# Designing a nanobody against a bacterial carrier domain

The target is a carrier domain-containing protein from bacteria, and the sequence here may be just one domain of it. The site is a largely hydrophobic, mostly helical surface, with loops and charged residues along its edges.

Target sequence: MTIQEIERTLIQGIGAITNQDEAAIGPETPFPDLGIDSLGFVEILVFIEKTFKLPLIASDLTRKDFETIRSLAAFISRRV

Starting nanobody (VHH): QVQLQESGGGLVQSGGSLRLSCAASRNISDFVFFGWYRQAPGNQRELVASIVLPFIIDYVDSVKGRFTISRDIAENTVYLQMNSLNPEDTAVYYCKGIRLVGGRSVDYWGKGTQVTVSS

A model of the two together, with the target as the first chain:
Amino acid sequence: MTIQEIERTLIQGIGAITNQDEAAIGPETPFPDLGIDSLGFVEILVFIEKTFKLPLIASDLTRKDFETIRSLAAFISRRV
Amino acid sequence: QVQLQESGGGLVQSGGSLRLSCAASRNISDFVFFGWYRQAPGNQRELVASIVLPFIIDYVDSVKGRFTISRDIAENTVYLQMNSLNPEDTAVYYCKGIRLVGGRSVDYWGKGTQVTVSS
Repeated sequence: MTIQEIERTLIQGIGAITNQDEAAIGPETPFPDLGIDSLGFVEILVFIEKTFKLPLIASDLTRKDFETIRSLAAFISRRV
Repeated sequence: QVQLQESGGGLVQSGGSLRLSCAASRNISDFVFFGWYRQAPGNQRELVASIVLPFIIDYVDSVKGRFTISRDIAENTVYLQMNSLNPEDTAVYYCKGIRLVGGRSVDYWGKGTQVTVSS
């Protein structure tokens, strides 16, 4: 998958999990602006693991990986 | 077999402090979520503090500024520091952990520890 395809997939999944309009979510949207609580965040991690067939280990993820959707897509692209 | 075990509960006067511990039988870096829940008699269990990955921390409004969740990887333990306690904090406190296994989340619960705050 290209990074752009990963970004679109993340936007779709995050929109569904947060019940937000996908058109209001962009690759540069800061993660704090998405209003996600901790359990919602776990749902996003499950979505990533399932969708990209990417086992997630907490020690591999950093705060920088979760600055924006683009940052998270870059993390995923390096591992798929 | 993954087990979580709480300790550190007890009786404390209003204004006092307690630190709860949640010891894990598995490396705590394997969990994506740890949370402290509490349940007072007649109420539903509620989440009061959580840590997702090592850097996303949330609190319910009633405990903000008074409670602090933290992790100690070397001790394989998650803590809840509770300061400025009041009688409304009286509850059984439960530790919850979540691991991701095969594209699913798996929940693990401790047995709970009683916290009683006297006036």

Residues are numbered sequentially along each chain, not by an antibody scheme. All structures are computer models, and the effects on binding are predicted from them rather than measured.

Initially, the nanobody's CDR1 lies over the target's Ser38, Leu39, Val42 and Leu45. CDR2 stretches from target Ser38 and Phe41 to Phe66, while CDR3 reaches Val42, Leu45, Glu49 and Leu56. Each trial mutates the baseline, the best nanobody so far, and is compared with it.

## Across the hydrophobic face

What does F31W/I56L/L100N/R104G do? The nanobody's Leu100 rests against target Leu45, Glu49 and Leu56, and its Ile56 against Phe41. Its Phe31 and Arg104 only graze target Ala58 and Glu49, respectively.

The variant is predicted to bind much more weakly and is dropped. Leu56 of the nanobody still meets target Phe41, but Asn100 trades hydrophobic packing for a hydrogen bond to target Glu49. The nanobody's Leu53 also loses target Ala58 and Phe66. Lost packing is a plausible cause, though this trial cannot single out one mutation.

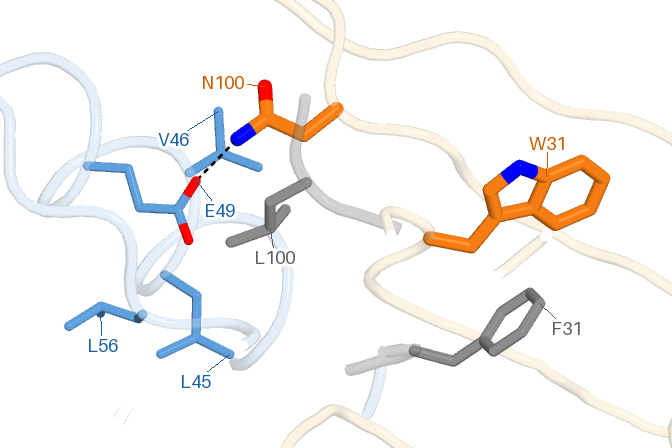
L100N and F31W with target Leu45, Val46, Glu49 and Leu56, showing old side chains in gray, new ones in orange and target residues in blue. Only one of the repeated predictions is pictured each time, with dashes for its possible hydrogen bonds; the text goes by what most predictions agree on, which may be fewer bonds.

What about F55V? In CDR2, Phe55 lies against target Thr62, Arg63 and Phe66, and makes a backbone hydrogen bond with Arg63.

The modelled interaction gets weaker, so Phe55 stays. Valine touches target Phe41 and Phe66 but gives up Thr62 and Arg63, hydrogen bond included. It is probably too small to cover the surface that the ring spans.

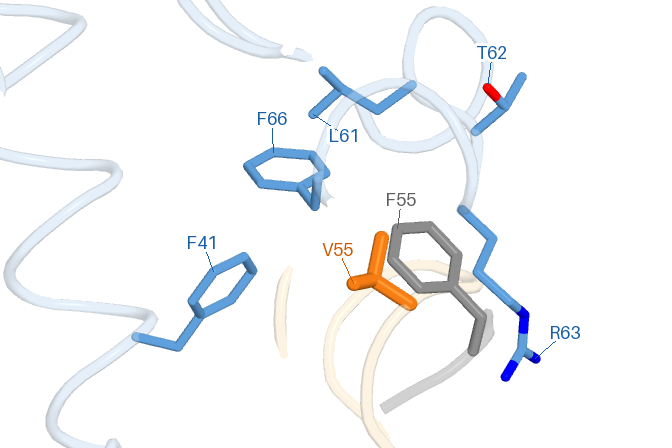
F55V with target Phe41, Leu61, Thr62, Arg63 and Phe66.

How does F33E/V52A/I56F/R99I fare? The nanobody's Phe33 covers target Ser38, Leu39 and Val42, its Val52 meets Ser38 and Phe41, and its Ile56 meets Phe41. Its Arg99 has no consistent contact.

This set is predicted to diminish binding sharply and is discarded. Glu33 loses target Leu39, Ala52 loses Ser38, and the new Phe56 remains against Phe41. The nanobody's Leu53 also leaves target Leu45 and Phe66. A carboxylate on a greasy surface and a smaller side chain at 52 could both be costly, but their effects are not separated.

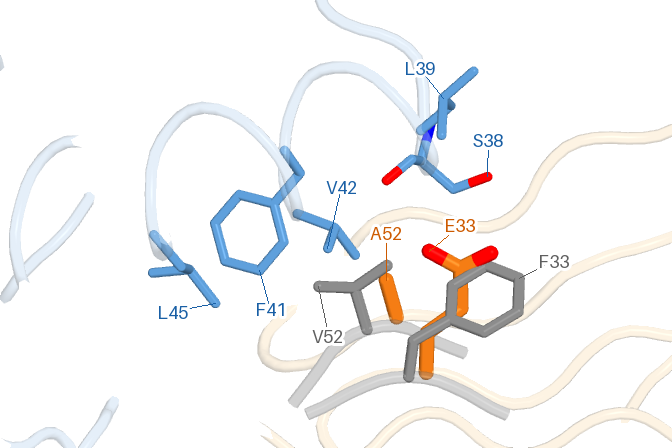
F33E and V52A with target Ser38, Leu39, Phe41, Val42 and Leu45.

What happens with V52I/L53M/D58N/R99L? The nanobody's Leu53 nestles among target Leu45, Ala58, Leu61 and Phe66, and its Val52 meets Ser38 and Phe41. Its Asp58 brushes target Asp37 and Ser38, while its Arg99 has no regular partner.

The design is predicted to bind far worse, leaving the baseline unchanged. Ile52 keeps valine's contacts and Asn58 hydrogen-bonds to target Ser38, but Met53 loses target Ala58 and Phe66. Unbranched methionine may fill this spot less well than leucine, although the other mutations could contribute.

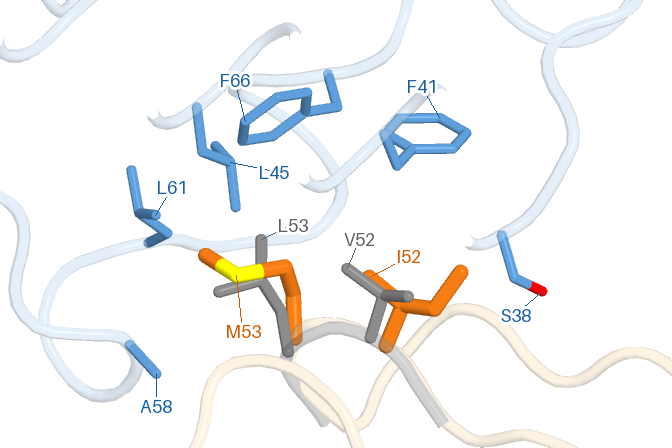
L53M and V52I with target Ser38, Phe41, Leu45, Ala58, Leu61 and Phe66.

## The rim of the site

What comes of D58R? The nanobody's Asp58 sits at the edge of the interface, in light contact with target Asp37 and Ser38.

The mutation is predicted to boost binding and enters the baseline. Arg58 hydrogen-bonds to the backbone of target Ile36. The gain could come from that bond or from removing a negative charge near target Asp37.

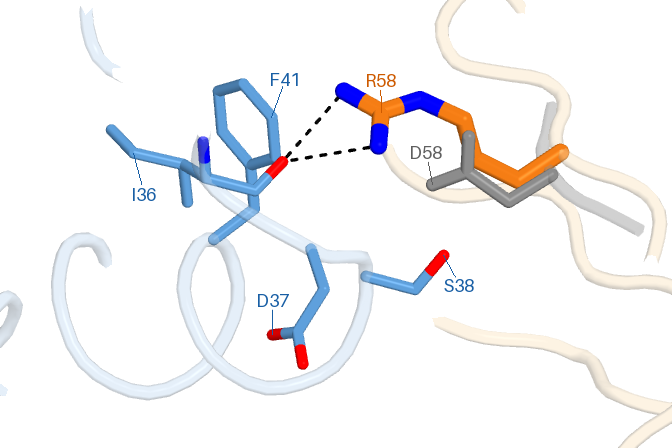
D58R with target Ile36, Asp37, Ser38 and Phe41.

Does S29E make a difference? Ser29 of CDR1 skims target Ile57, Ala58 and Ser59.

Predicted binding is about the same, and serine is retained. Glu29 forms a backbone-to-backbone hydrogen bond with target Ala58. Such a bond needs no particular side chain, which may be why glutamate adds nothing evident.

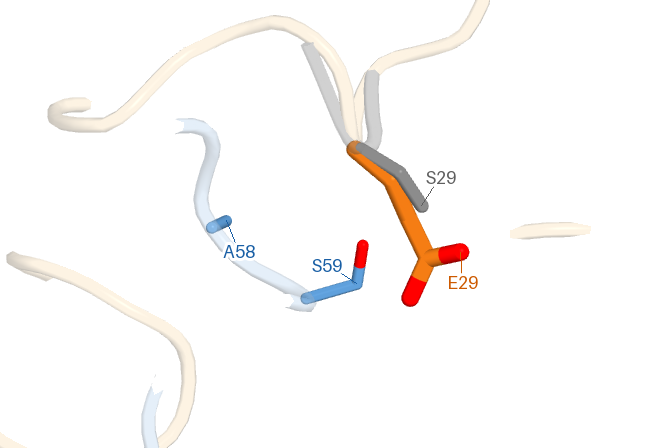
S29E with target Ala58 and Ser59.

What is the effect of P54D/R99L/V101N/R104G? The nanobody's Pro54, Val101 and Arg104 make glancing contact with target Ala58, Glu49 and Val46, respectively. Its Arg99 makes none consistently.

The variant is predicted to bind more tightly, and all four mutations are carried forward. None of the new residues makes substantial contact, but the backbone of the nanobody's Gly102 gains a hydrogen bond to target Glu49, while its Phe55 loses a contact with Leu61. CDR3 may settle more favorably against the target, though no single mutation can be credited.

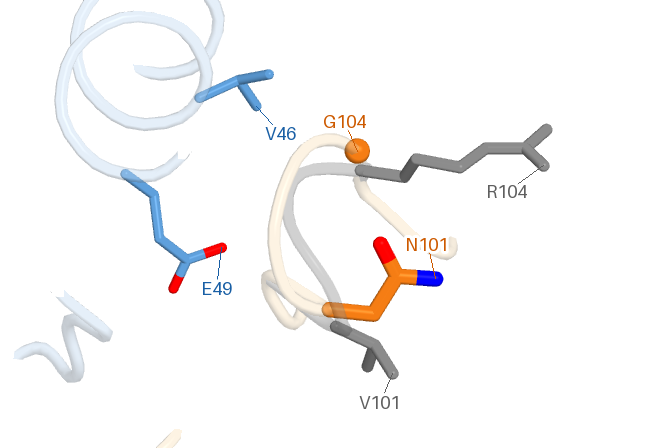
R104G and V101N with target Val46 and Glu49.

Where does R58G lead? The nanobody's Arg58 is hydrogen-bonded to the backbone of target Ile36.

The modelled interaction is essentially unchanged, and arginine stays in the baseline. Gly58 has no lasting contact, and CDR1 loses its links to target Ile57 and Ala58. Since glycine does about as well, the earlier gain probably owes more to removing aspartate than to arginine's hydrogen bond.

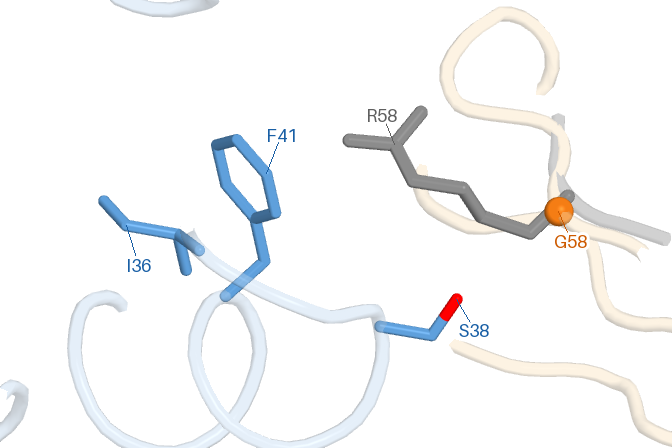
R58G with target Ile36, Ser38 and Phe41.

## The CDR2 and CDR3 contacts

What does L100N do by itself? In this baseline, the nanobody's Leu100 leans on target Leu45 and Glu49.

It is predicted to bind much more weakly, so leucine remains. Asn100 again hydrogen-bonds to target Glu49 but loses Leu45, and the nanobody's Leu53 again leaves Ala58 and Phe66. An exposed hydrogen bond seems a poor substitute for hydrophobic packing here. This mutation could account for much of the first trial's loss.

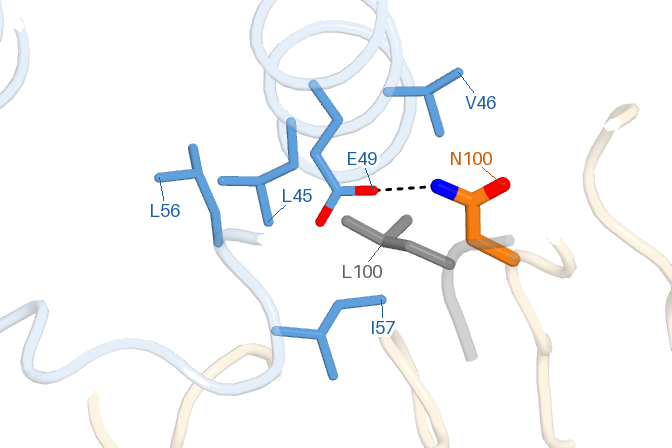
L100N with target Leu45, Val46, Glu49, Leu56 and Ile57.

How does F55Q compare? The nanobody's Phe55 spans target Thr62, Arg63 and Phe66, with a backbone hydrogen bond to Arg63.

Glutamine is predicted to diminish binding greatly and is not kept. It only brushes target Leu61, Thr62 and Arg63, losing Phe66 and the hydrogen bond. A flexible polar side chain apparently cannot replace the ring's broad nonpolar face.

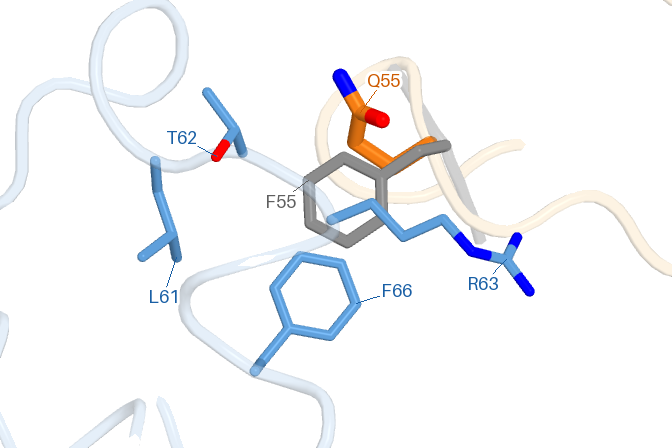
F55Q with target Leu61, Thr62, Arg63 and Phe66.

What follows from F31L/V52Y/I98F/G103P? The nanobody's Phe31 grazes target Ala58, its Val52 meets Ser38, and its Ile98 meets Val42. The backbone of its Gly103 hydrogen-bonds to target Glu49.

The variant is predicted to bind far worse and is set aside. It has no reliably modelled placement on the target, so new contacts cannot be described. Large rings at 52 and 98 might crowd the interface, and proline lacks a backbone NH to donate, but these remain guesses.

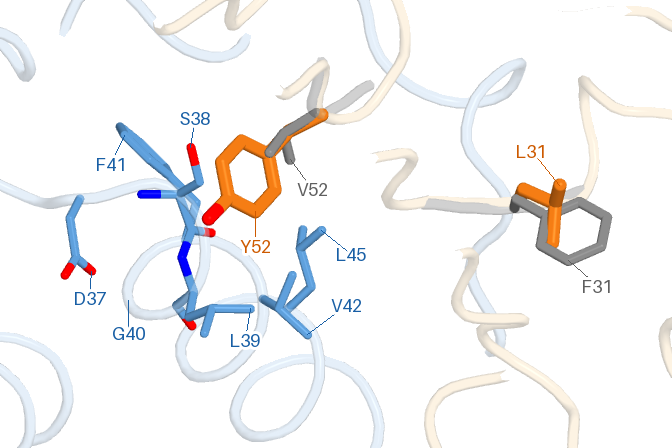
V52Y and F31L, with the variant laid onto the earlier design's pose, beside target Ser38, Leu39, Phe41, Val42 and Leu45.

And V52I/D54S/F55Y/G102S? The nanobody's Val52 touches target Ser38, its Asp54 has no stable partner, and its Phe55 covers Thr62, Arg63 and Phe66. The backbone of its Gly102 bonds to target Glu49.

The modelled interaction gets much weaker, and the baseline stands. Ile52 still meets target Ser38. Tyr55 keeps target Thr62 and Arg63 and hydrogen-bonds to the Thr62 backbone, but loses Phe66 and the bond to Arg63. Ser102 loses the bond to target Glu49. Any of these losses could matter, so tyrosine alone cannot be blamed.

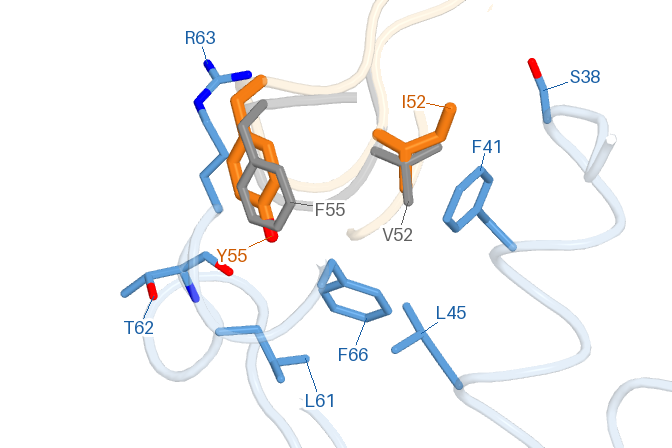
F55Y and V52I with target Ser38, Phe41, Leu61, Thr62, Arg63 and Phe66.

What does I56F do on its own? The nanobody's Ile56 rests against target Phe41.

The design is predicted to bind better and becomes the baseline. Phe56 extends across target Ile36, Asp37, Ser38 and Phe41, and the nanobody's Val52 and Phe55 now meet Phe41 too. Fuller packing around that target ring seems to outweigh losing the Arg58 hydrogen bond and CDR1's links to target Ile57 and Ala58. The third trial also included I56F, so its loss probably arose from the accompanying mutations.

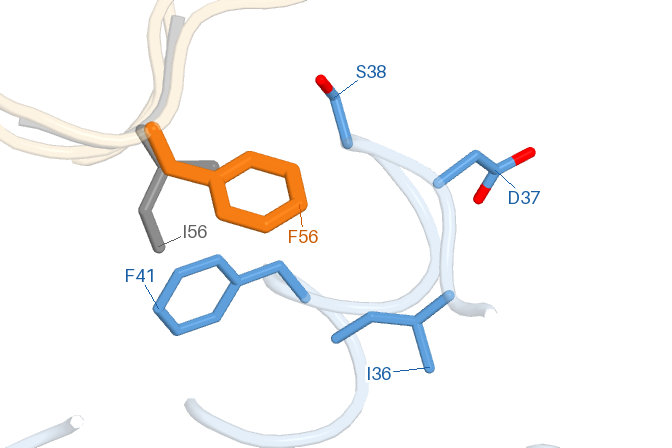
I56F with target Ile36, Asp37, Ser38 and Phe41.

## From target Glu49 to Phe66

How does G103D turn out? Gly103 in CDR3 makes a backbone hydrogen bond to target Glu49.

Aspartate is predicted to diminish binding, so glycine stays. Asp103 forms a salt bridge with target Lys50, but the backbone bond disappears. The loop may need glycine's flexibility, and the new negative charge may also repel target Glu49.

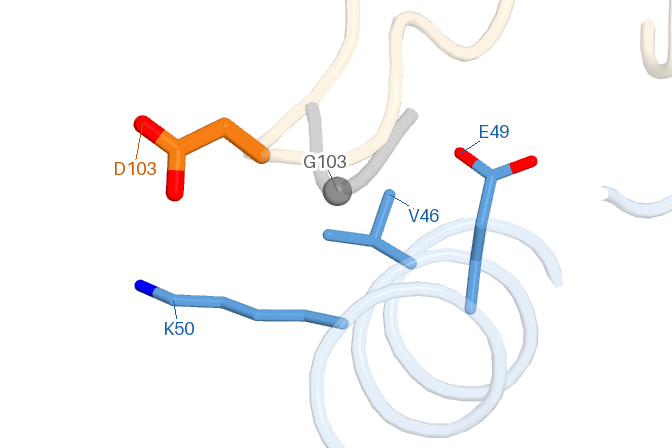
G103D with target Val46, Glu49 and Lys50.

What about L53K? The nanobody's Leu53 is now surrounded by target Phe41, Leu45, Ala58, Leu61 and Phe66.

This variant is predicted to bind much more weakly and is dropped. Lys53 gives up that packing and hydrogen-bonds to the backbone of target Ile57. The nanobody's Val32 and Leu100 also lose target Leu45. Burying a charge is costly, so lysine probably avoids the hydrophobic hollow and unsettles nearby contacts.

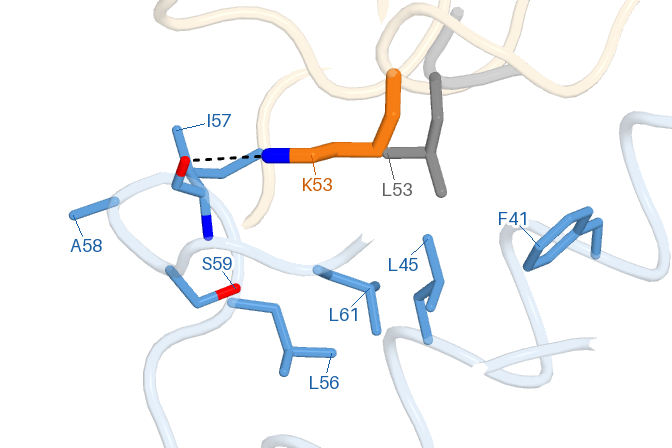
L53K with target Phe41, Leu45, Leu56, Ile57, Ala58 and Leu61.

What happens with L100R? The nanobody's Leu100 lies against target Leu45, Glu49 and Leu56.

The modelled interaction becomes far weaker, and leucine is retained. Arg100 makes a salt bridge with target Glu49 and touches Val46 and Ile57, but leaves Leu45 and Leu56. As with asparagine, the nanobody's Leu53 loses target Ala58 and Phe66. Both results suggest that leucine at 100 helps seat the wider interface.

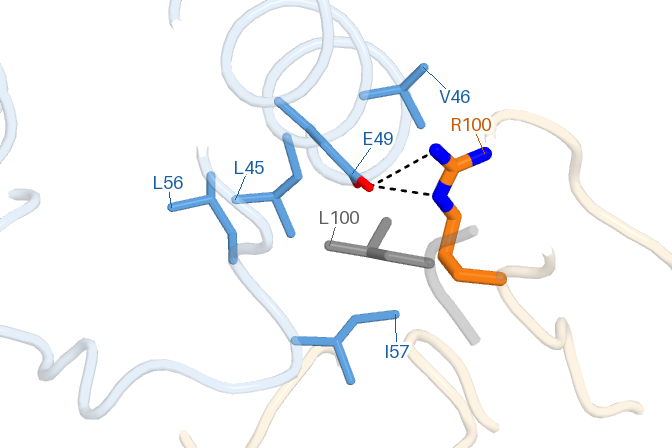
L100R with target Leu45, Val46, Glu49, Leu56 and Ile57.

What does D30E/V32I/F55P/G103L bring? The nanobody's Asp30 skims target Ala58, its Val32 meets Val42 and Leu45, and its Phe55 covers Phe41, Thr62, Arg63 and Phe66. Its Gly103 backbone bonds to target Glu49.

The combination is predicted to bind much worse and is not adopted. Its position on the target is too uncertain to assign contacts. Replacing Phe55 or Gly103 of the nanobody is unfavorable in single-mutation trials, making both plausible contributors.

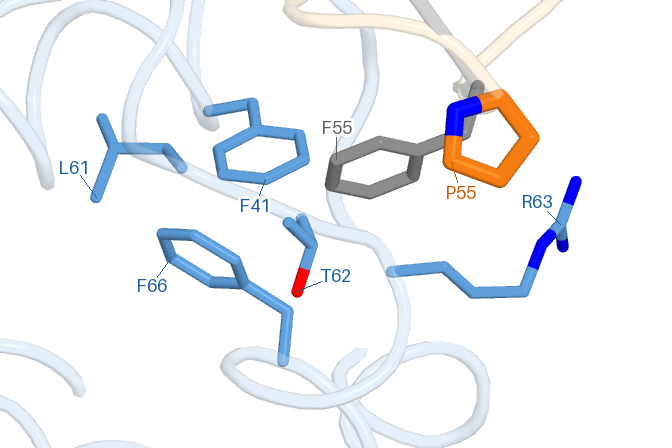
F55P, with the variant laid onto the earlier design's pose, beside target Phe41, Leu61, Thr62, Arg63 and Phe66.

Could F55D change the picture? The nanobody's Phe55 lies against target Phe41, Thr62, Phe66 and the positively charged Arg63.

It is predicted to diminish binding severely, so phenylalanine stays. Asp55 keeps contact only with target Arg63, without a salt bridge, although the nanobody's Arg58 regains its bond to target Ile36. As with valine and glutamine, losing the large nonpolar ring is the likely cost.

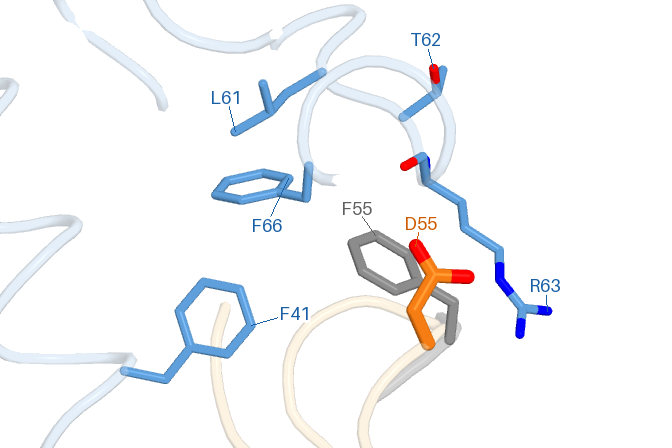
F55D with target Phe41, Leu61, Thr62, Arg63 and Phe66.

## What this target wants

The best design carries P54D/I56F/D58R/R99L/V101N/R104G. Its interface is modelled with confidence, and it is predicted to bind far more tightly than the starting nanobody.

Final sequence: QVQLQESGGGLVQSGGSLRLSCAASRNISDFVFFGWYRQAPGNQRELVASIVLDFFIRYVDSVKGRFTISRDIAENTVYLQMNSLNPEDTAVYYCKGILLNGGGSVDYWGKGTQVTVSS

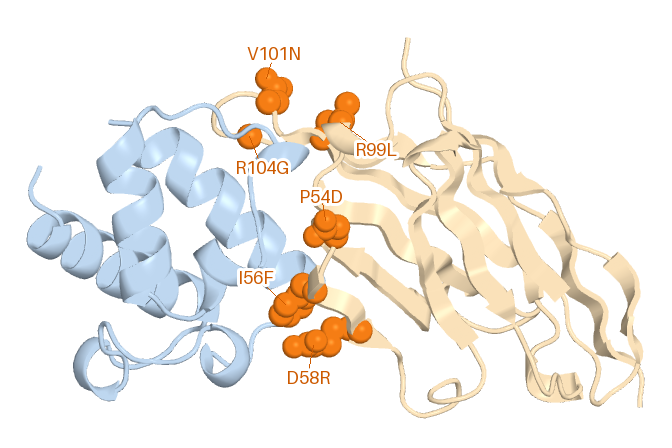
The final complex, with the target in pale blue, the nanobody in pale orange and side chains that differ from the start as orange spheres.

The predictions favor continuous hydrophobic cover over target Phe41, Leu45, Leu61 and Phe66. On the nanobody, that means leucine at 53 and 100, and phenylalanine at 55 and 56. Its Val32, Phe33, Val52 and Ile98 complete the packing, and its Ser50 hydrogen-bonds to target Ser38, though none of these is tested alone.

At the rim, the models favor glycine at nanobody position 103, whose backbone joins that of Gly102 in bonding to target Glu49. Position 58 accepts arginine or glycine, and seems best kept free of negative charge near target Asp37.

Above all, the predictions argue against polar or charged side chains at nanobody positions 53, 55 and 100. A new hydrogen bond or salt bridge there does not repay the hydrophobic packing it displaces.